Designing a minibinder against the ribosomal silencing factor RsfS

A tryptophan sits on a strand of the bacterial ribosomal silencing factor RsfS, between a polar loop and a helical stretch rich in aromatic residues and leucines. This is the site that a 90-residue minibinder covers with its first two helices. Every structure and binding effect described here is a computed prediction, and nothing has been measured.

Target sequence: MNDTKILIEKIKEGIQEKKGKNIIIADLTSIEDTICKYFVICQGNSPSQVNAIVDSVKEFAREGADSKPTAIDGLRNAEWVAMDYSDVLVHVFLPEVRSFYNLEHLWADAKLTQIPDLD

Starting binder: SLEDIFRLLNKLISKVIRLLYEFKNEEDREKFIIDIQKMFMELGDLLRELREKKKKGEDAEEVEEKIEEKIKEAFKIIKEAKKKEKKENR

Predicted starting complex, target first:
């Protein structure tokens, strides 16, 4: 039963549907065998695109994985939006904001999968 | 534990995001942003050290305590920034 991996796949598809870029999936389960958590980080080039990505992720996760986020923060300004799917945390950034906070540093030793950007 | 650390980091990030756009003074916002970025970098370094010790089977208790102290420090930064914004919102 891989409900979390189905959710991650749908989140990825939702990001790609709205041309989200530089998608990184951090698999924290590889570090500690009792942790079942994933971190998904991506970017959009404008607040409008960030909002579109967030809406698409919600739609794809709902339709494809029967999942609703328990919380979404940052929608008002759409420069850094965090979506809480319990075992999966999604972050959608503007590029300069992503570079500044460098959240990937928190999980640098995790199993990182970089998803190639769609053309 | 690592489970607790993950949960605390999520809570911390949510609180940071909620506060980022409540500042009325741009200089206060910029200081908060710099303090938080520095905290994330320090936490990342400690988390890497923790993972390295766990991978080697070494005792990680001291690093875990440092992480907990750093997270408490981060929440304190948020609490102080919130207090300052309350005064300015009156």
């Amino acid at each position: 039963m891989n409900d979390t991996k189905i959710l991650i796949e749908k989140i990825k598809e939702g990001i790609q549907e709205k041309k989200g870029k530089n998608i990184i999936i951090a698999d924290l389960t590889s570090i500690e065998d009792t942790i079942c958590k994933y971190f998904v980080i991506c970017q959009g080039n404008s607040p409008s695109q960030v909002n579109a990505i967030v809406d698409s992720v919600k739609e794809f996760a709902r339709e494809g994985a029967d999942s609703k986020p328990t919380a979404i923060d940052g929608l008002r300004n759409a420069e850094w939006v965090a979506m809480d799917y319990s075992d999966v945390l999604v972050h959608v950034f503007l590029p300069e904001v992503r570079s500044f906070y460098n959240l990937e540093h928190l999980w640098a030793d995790a199993k990182l999968t970089q998803i190639p950007d769609l053309d | 534990s690592l489970e607790d650390i993950f949960r605390l980091l999520n809570k911390l990030i949510s609180k940071v995001i909620r506060l980022l756009y409540e500042f009325k003074n741009e200089e206060d916002r910029e200081k908060f942003i710099i303090d938080i970025q520095k905290m994330f970098m320090e936490l990342g370094d400690l988390l890497r050290e923790l993972r390295e010790k766990k991978k080697k089977g070494e005792d990680a208790e001291e690093v875990e305590e440092k992480i907990e102290e750093k997270i408490k420090e981060a929440f304190k930064i948020i609490k102080e920034a919130k207090k300052k914004e309350k005064k300015e919102n009156r």

At the start, the binder's I13, I17, L20 and F40 surround that tryptophan, target W80, while binder R18 and R29 form salt bridges with target D73 and E79. Each step changes the best design so far and is compared with it. All swaps are in the binder.

Step 1 combines Y21F in helix 1 with L47E in helix 2, and computed binding goes down sharply. Y21 lies against target N77 and E79 and hydrogen-bonds to E79, while L47 rests on target L106. The variant has no reliable pose. Losing the tyrosine hydroxyl or putting a charge beside a leucine could each be costly.

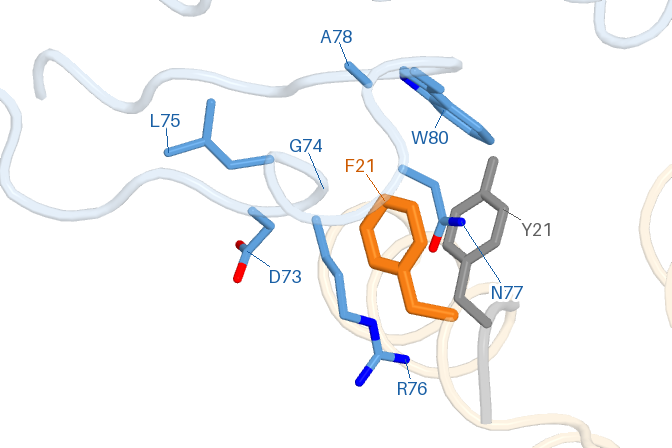
Y21F laid onto the earlier pose near target R76, N77 and W80, with the old side chain gray, the new one orange and target residues blue. In every panel, a dashed line is a polar contact in that particular model; the text follows the consensus of the predictions, so the two can differ.

Step 2 makes I13H and E22W, both in helix 1, and ranks far worse. I13 packs against target W80, whereas E22 has no consistent partner. No dependable complex emerges. A polar histidine may suit the tryptophan surface poorly, though its effect is not separated from that of E22W.

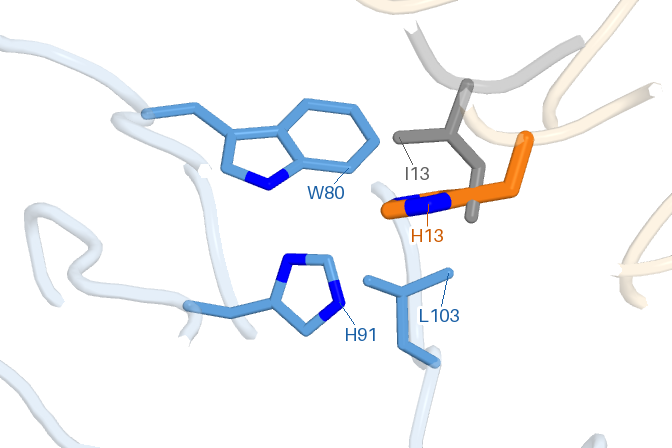
I13H with target W80, H91 and L103.

In step 3, V16F in helix 1 and G44Y in helix 2 are predicted to diminish binding. V16 only grazes target W80, and G44 grazes target H105 and L106. Two added rings might crowd these spots, but the variant's placement is too uncertain to tell.

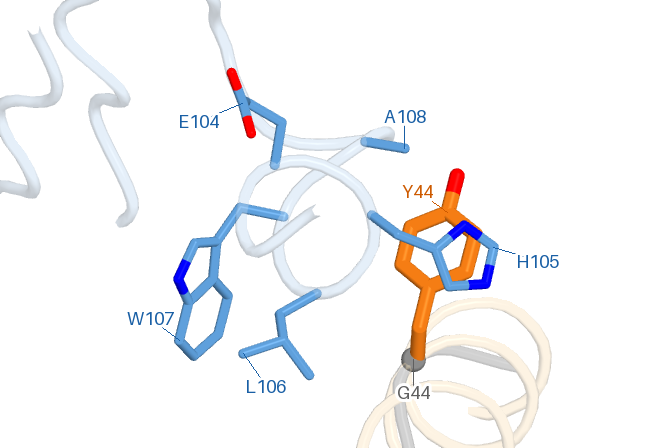
G44Y laid onto the earlier pose beside target H105, L106 and W107.

Step 4 introduces Q37Y and R48Y in helix 2, and predicted affinity decreases steeply. Q37 leans on target F100, and R48 brushes target H105, A108 and D109. The tyrosines add bulk and remove a positive charge near an aspartate, but with no trustworthy pose the cause stays open.

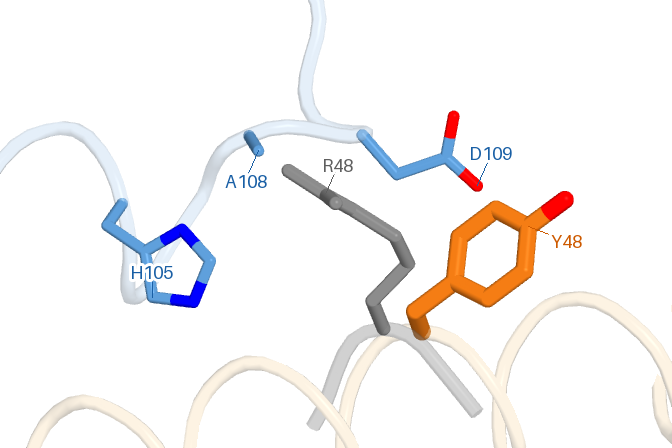
R48Y with target H105, A108 and D109.

Step 5 tries Q37K alone and leaves computed binding about the same. Lysine keeps the contact with target F100 and adds a hydrogen bond to its backbone. Both side chains are long with polar tips, which may make them interchangeable here. The swap is not kept.

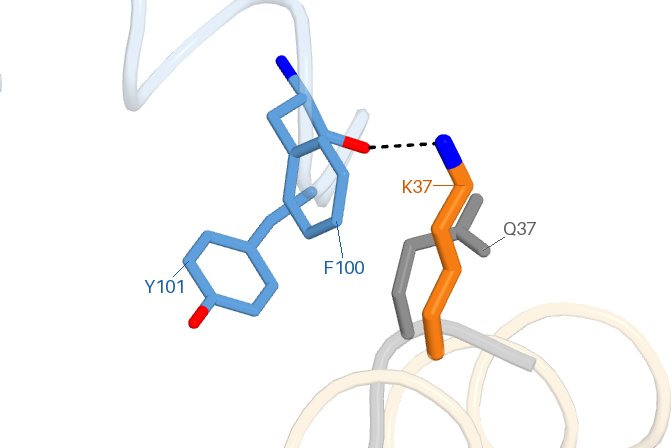
Q37K beside target F100 and Y101.

With E3H and Y21R in helix 1, step 6 ranks much worse. E3 hardly reaches target T34 and I35, but Y21 engages the target loop from R76 to E79. Arginine would bring a positive charge near R76, a possible liability that cannot be checked because the variant lacks a credible pose.

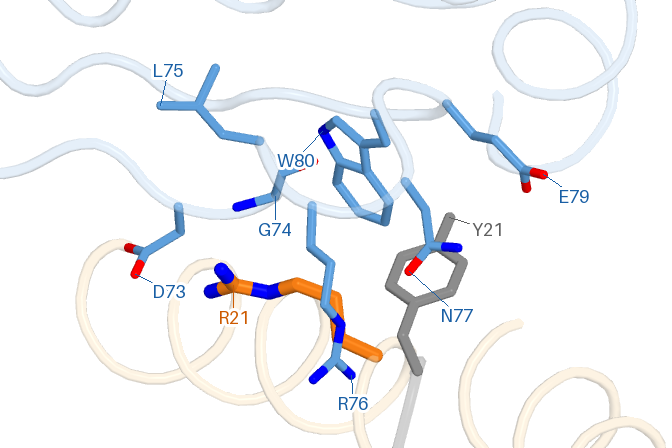
Y21R laid onto the earlier pose near target R76, N77 and E79.

Step 7 pairs F6L in helix 1 with L47A, and computed binding goes down. The original residues cover target L28 and L106, respectively. Both replacements offer less nonpolar surface, which may matter, although the new contacts cannot be modelled with confidence.

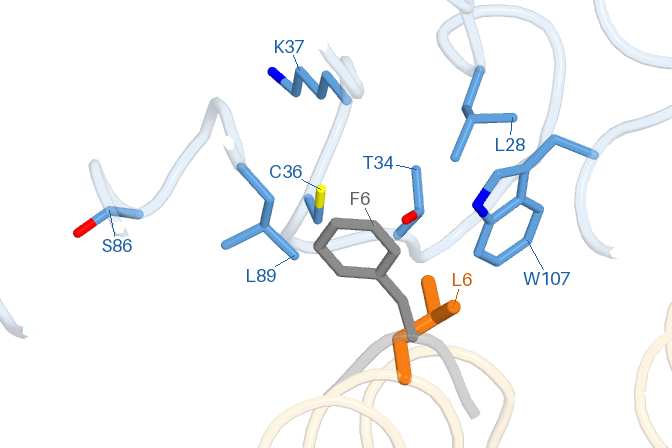
F6L with target L28, L89 and W107.

Step 8, L47F alone, brings no real change in predicted affinity. The ring keeps target L106 and also reaches W107. Binder K54 gains a salt bridge with target E32, while binder D45 loses its hydrogen bond to target H105. There seems to be room for a ring but no net reward, so L47 stays.

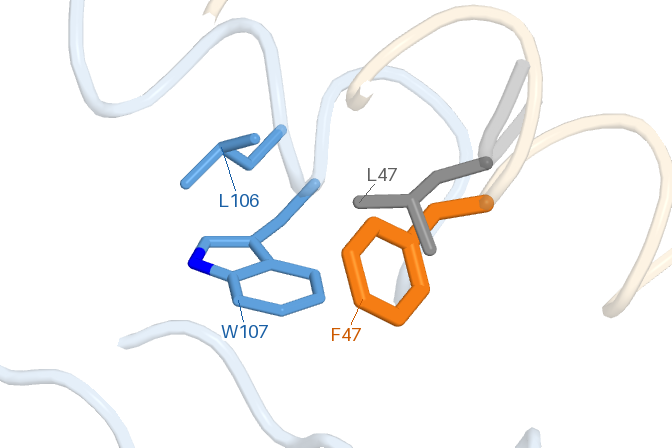
L47F against target L106 and W107.

Step 9 makes F6V and, in helix 2, F40W, which together are predicted to diminish binding. Valine still touches target L28 and adds target K37. F40 contacts target W80, Y101 and L103, whereas tryptophan keeps only L103 and picks up L106. The D45 hydrogen bond also disappears. Losing two aromatic partners is a plausible cause, but F6V may contribute.

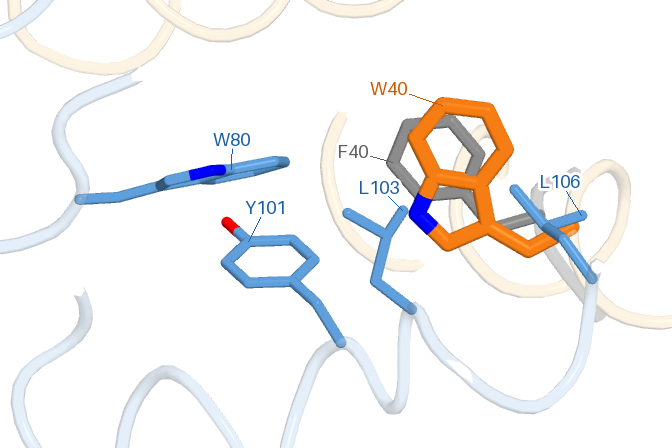
F40W among target W80, Y101, L103 and L106.

F6W, in step 10, ranks about level. Tryptophan extends the contact from target L28 to F39 and W107. The wider reach brings no predicted gain, for reasons the contacts do not reveal, and the swap is set aside.

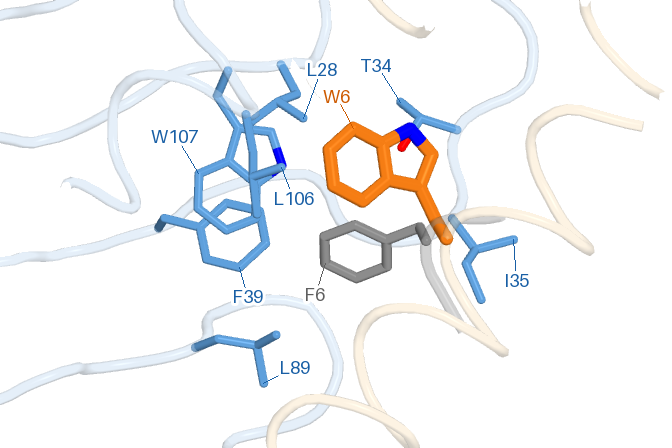
F6W with target L28, F39 and W107.

Step 11 combines E22K with G44N, and predicted affinity decreases greatly. Neither original residue does much at the interface, and the variant cannot be placed reliably. Asparagine would put a polar amide near target L106, a possible mismatch, though the charge reversal at 22 could also matter.

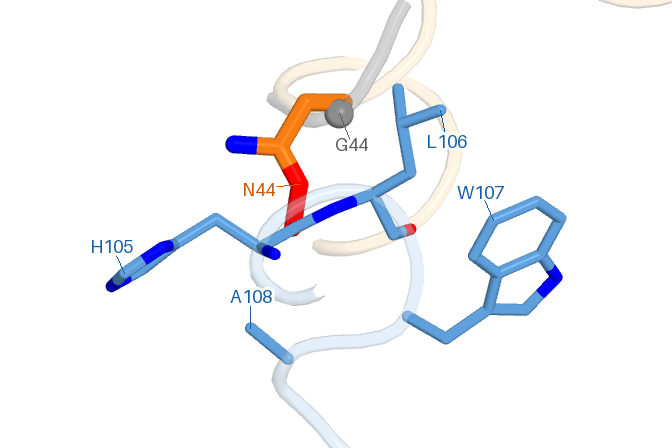
G44N beside target H105, L106 and W107.

In step 12, the single helix 2 swap L43K sends computed binding far down. L43 has only a glancing contact with target L106, so that contact hardly explains the loss, and no convincing pose remains. The leucine may support the binder's own helix packing, where a charge would be hard to bury.

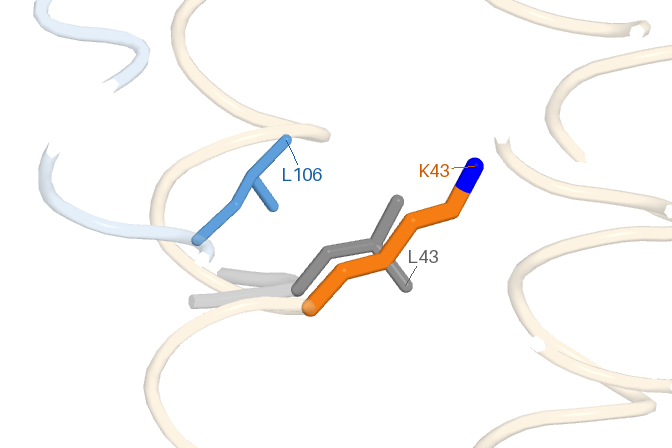
L43K near target L106.

Step 13 makes Y21D, which is predicted to boost binding. Aspartate gives up the tyrosine's contacts with target E79 and keeps the backbone hydrogen bond to R76. It also touches target G74 and adds hydrogen bonds to N77 and to the backbone of R76 and N77. A short carboxylate seems well suited to a loop's backbone NH groups, something neither phenylalanine nor arginine offers. This becomes the best design so far.

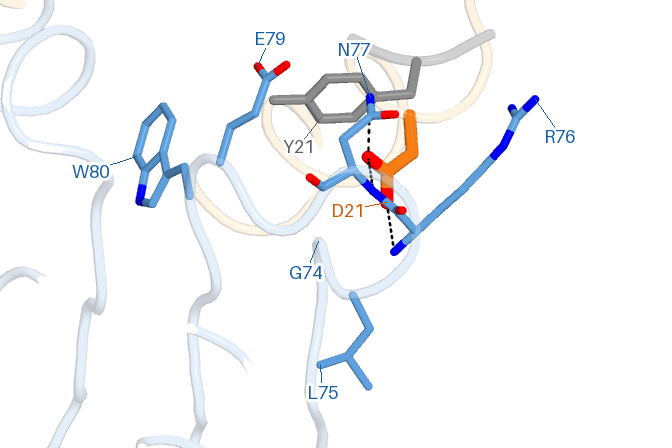
Y21D at the target loop containing G74, L75, R76 and N77.

Step 14 adds F6Y and R48E, and computed binding barely moves. In the D21 design, F6 touches target L28, K37 and L89, and tyrosine trades these for W107. Position 48 loses its faint contact with target D109 but still grazes H105. Small gains and losses elsewhere may balance out, and neither swap is kept.

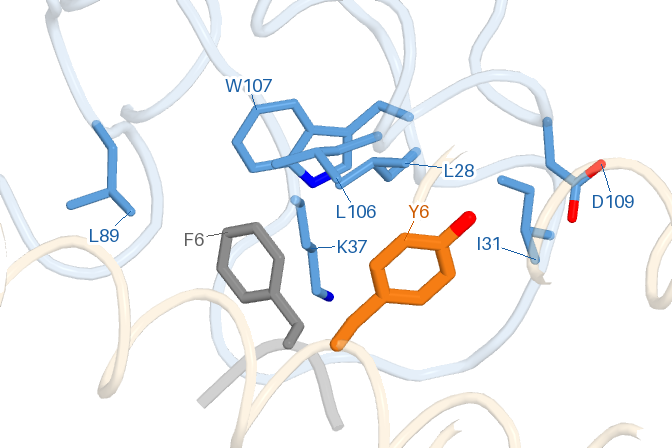
F6Y with target L28, K37, L89 and W107.

With E3K and L47S in step 15, predicted affinity increases. Lysine reaches target D33, a better charge match than glutamate. Serine still touches target L106 and now hydrogen-bonds to the backbone of L106 and A108, which a leucine, alanine or phenylalanine side chain cannot do. Helix 1 also changes partners, losing target L89 and the hydrogen bond from binder S14 to target D73. Either swap could drive the gain, and both are carried forward.

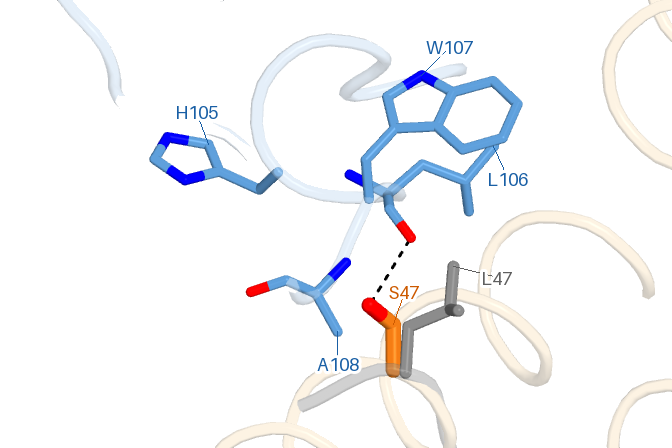
L47S near target L106, W107 and A108, with the old binder laid onto the new pose.

Step 16 tries D21R with R51E in helix 2 and ranks far worse. D21 now hydrogen-bonds along the target backbone from G74 to N77, and R51 to the backbone of target H105 and W107. Reversing both charges probably disrupts one or both networks, though there is no firm pose to confirm it.

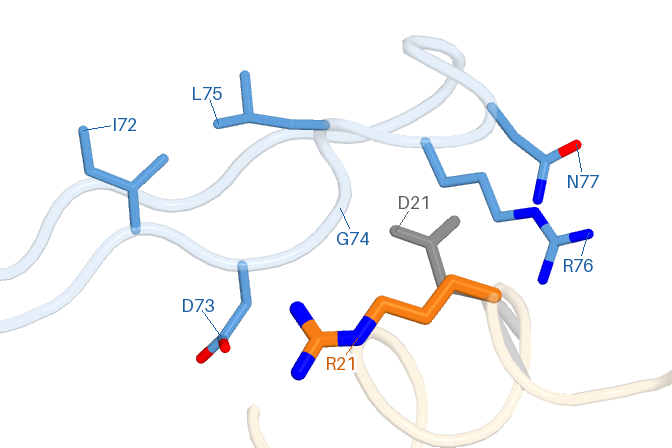
D21R laid onto the earlier pose beside target G74, L75, R76 and N77.

In step 17, S14E in helix 1 and Q37E leave predicted affinity essentially unchanged. S14 barely reaches target D73, and glutamate puts a like charge close to it. E37 touches target F100 and Y101 just as Q37 does. A new salt bridge between binder K3 and target D33 may offset the repulsion. The pair is dropped.

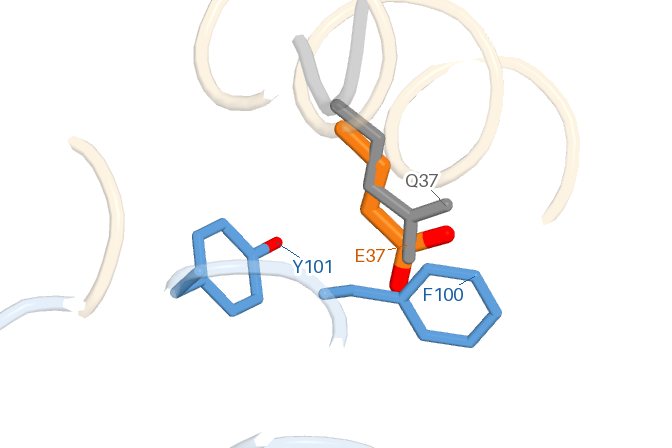
Q37E beside target F100 and Y101.

Step 18 joins F6Y with G44I, and computed binding goes up. Tyrosine leaves target L28, T34, C36 and F39, keeps W107, gains I31 and hydrogen-bonds to the backbone of A108 and D109. Isoleucine packs against target N102 and L106, where glycine only grazed L106. It may fit because it is less bulky than tyrosine and less polar than asparagine. F6Y gave no gain with another partner on an earlier design, so the credit cannot be divided. Both swaps are kept.

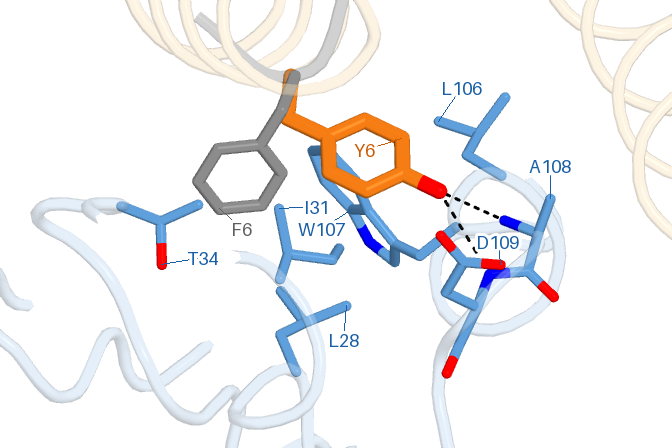
F6Y with target I31, W107, A108 and D109.

The best design overall carries E3K, F6Y, Y21D, G44I and L47S. It ranks far better than the start, and its interface is predicted with confidence.

Final binder: SLKDIYRLLNKLISKVIRLLDEFKNEEDREKFIIDIQKMFMELIDLSRELREKKKKGEDAEEVEEKIEEKIKEAFKIIKEAKKKEKKENR

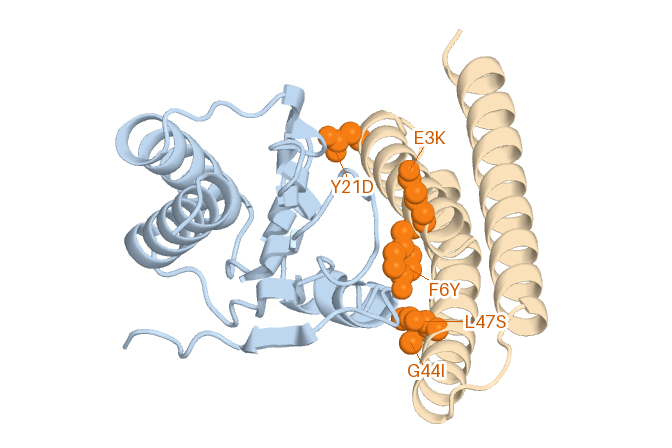
The whole final complex, with the target pale blue, the binder pale orange and side chains that differ from the start shown as orange spheres.

For this target, the predictions favor a nonpolar center with polar contacts around it. Binder I13, I17 and L20 cover target W80, F40 meets Y101 and L106, and I44 adds packing on L106. At the edges, they favor aspartate at 21 for the target's G74 to N77 loop, the only gain traced to a single swap. Serine at 47 and tyrosine at 6 bond to the target backbone around A108, and lysine at 3 sits by target D33, though each improves the ranking only as part of a pair. Binder R18, R29 and K54 pair with target D73, E79 and D109, and R51 bonds to the backbone of A108. Position 37 tolerates glutamine, lysine or glutamate.

The clearest thing the predictions disfavor is lysine at 43. On the weaker evidence of paired swaps, they also argue against arginine or phenylalanine at 21, histidine at 13, tryptophan at 40, tyrosine or asparagine at 44, glutamate or alanine at 47, glutamate at 51, and leucine or valine at 6. Larger rings alone at 6 or 47 add contacts without improving predicted binding.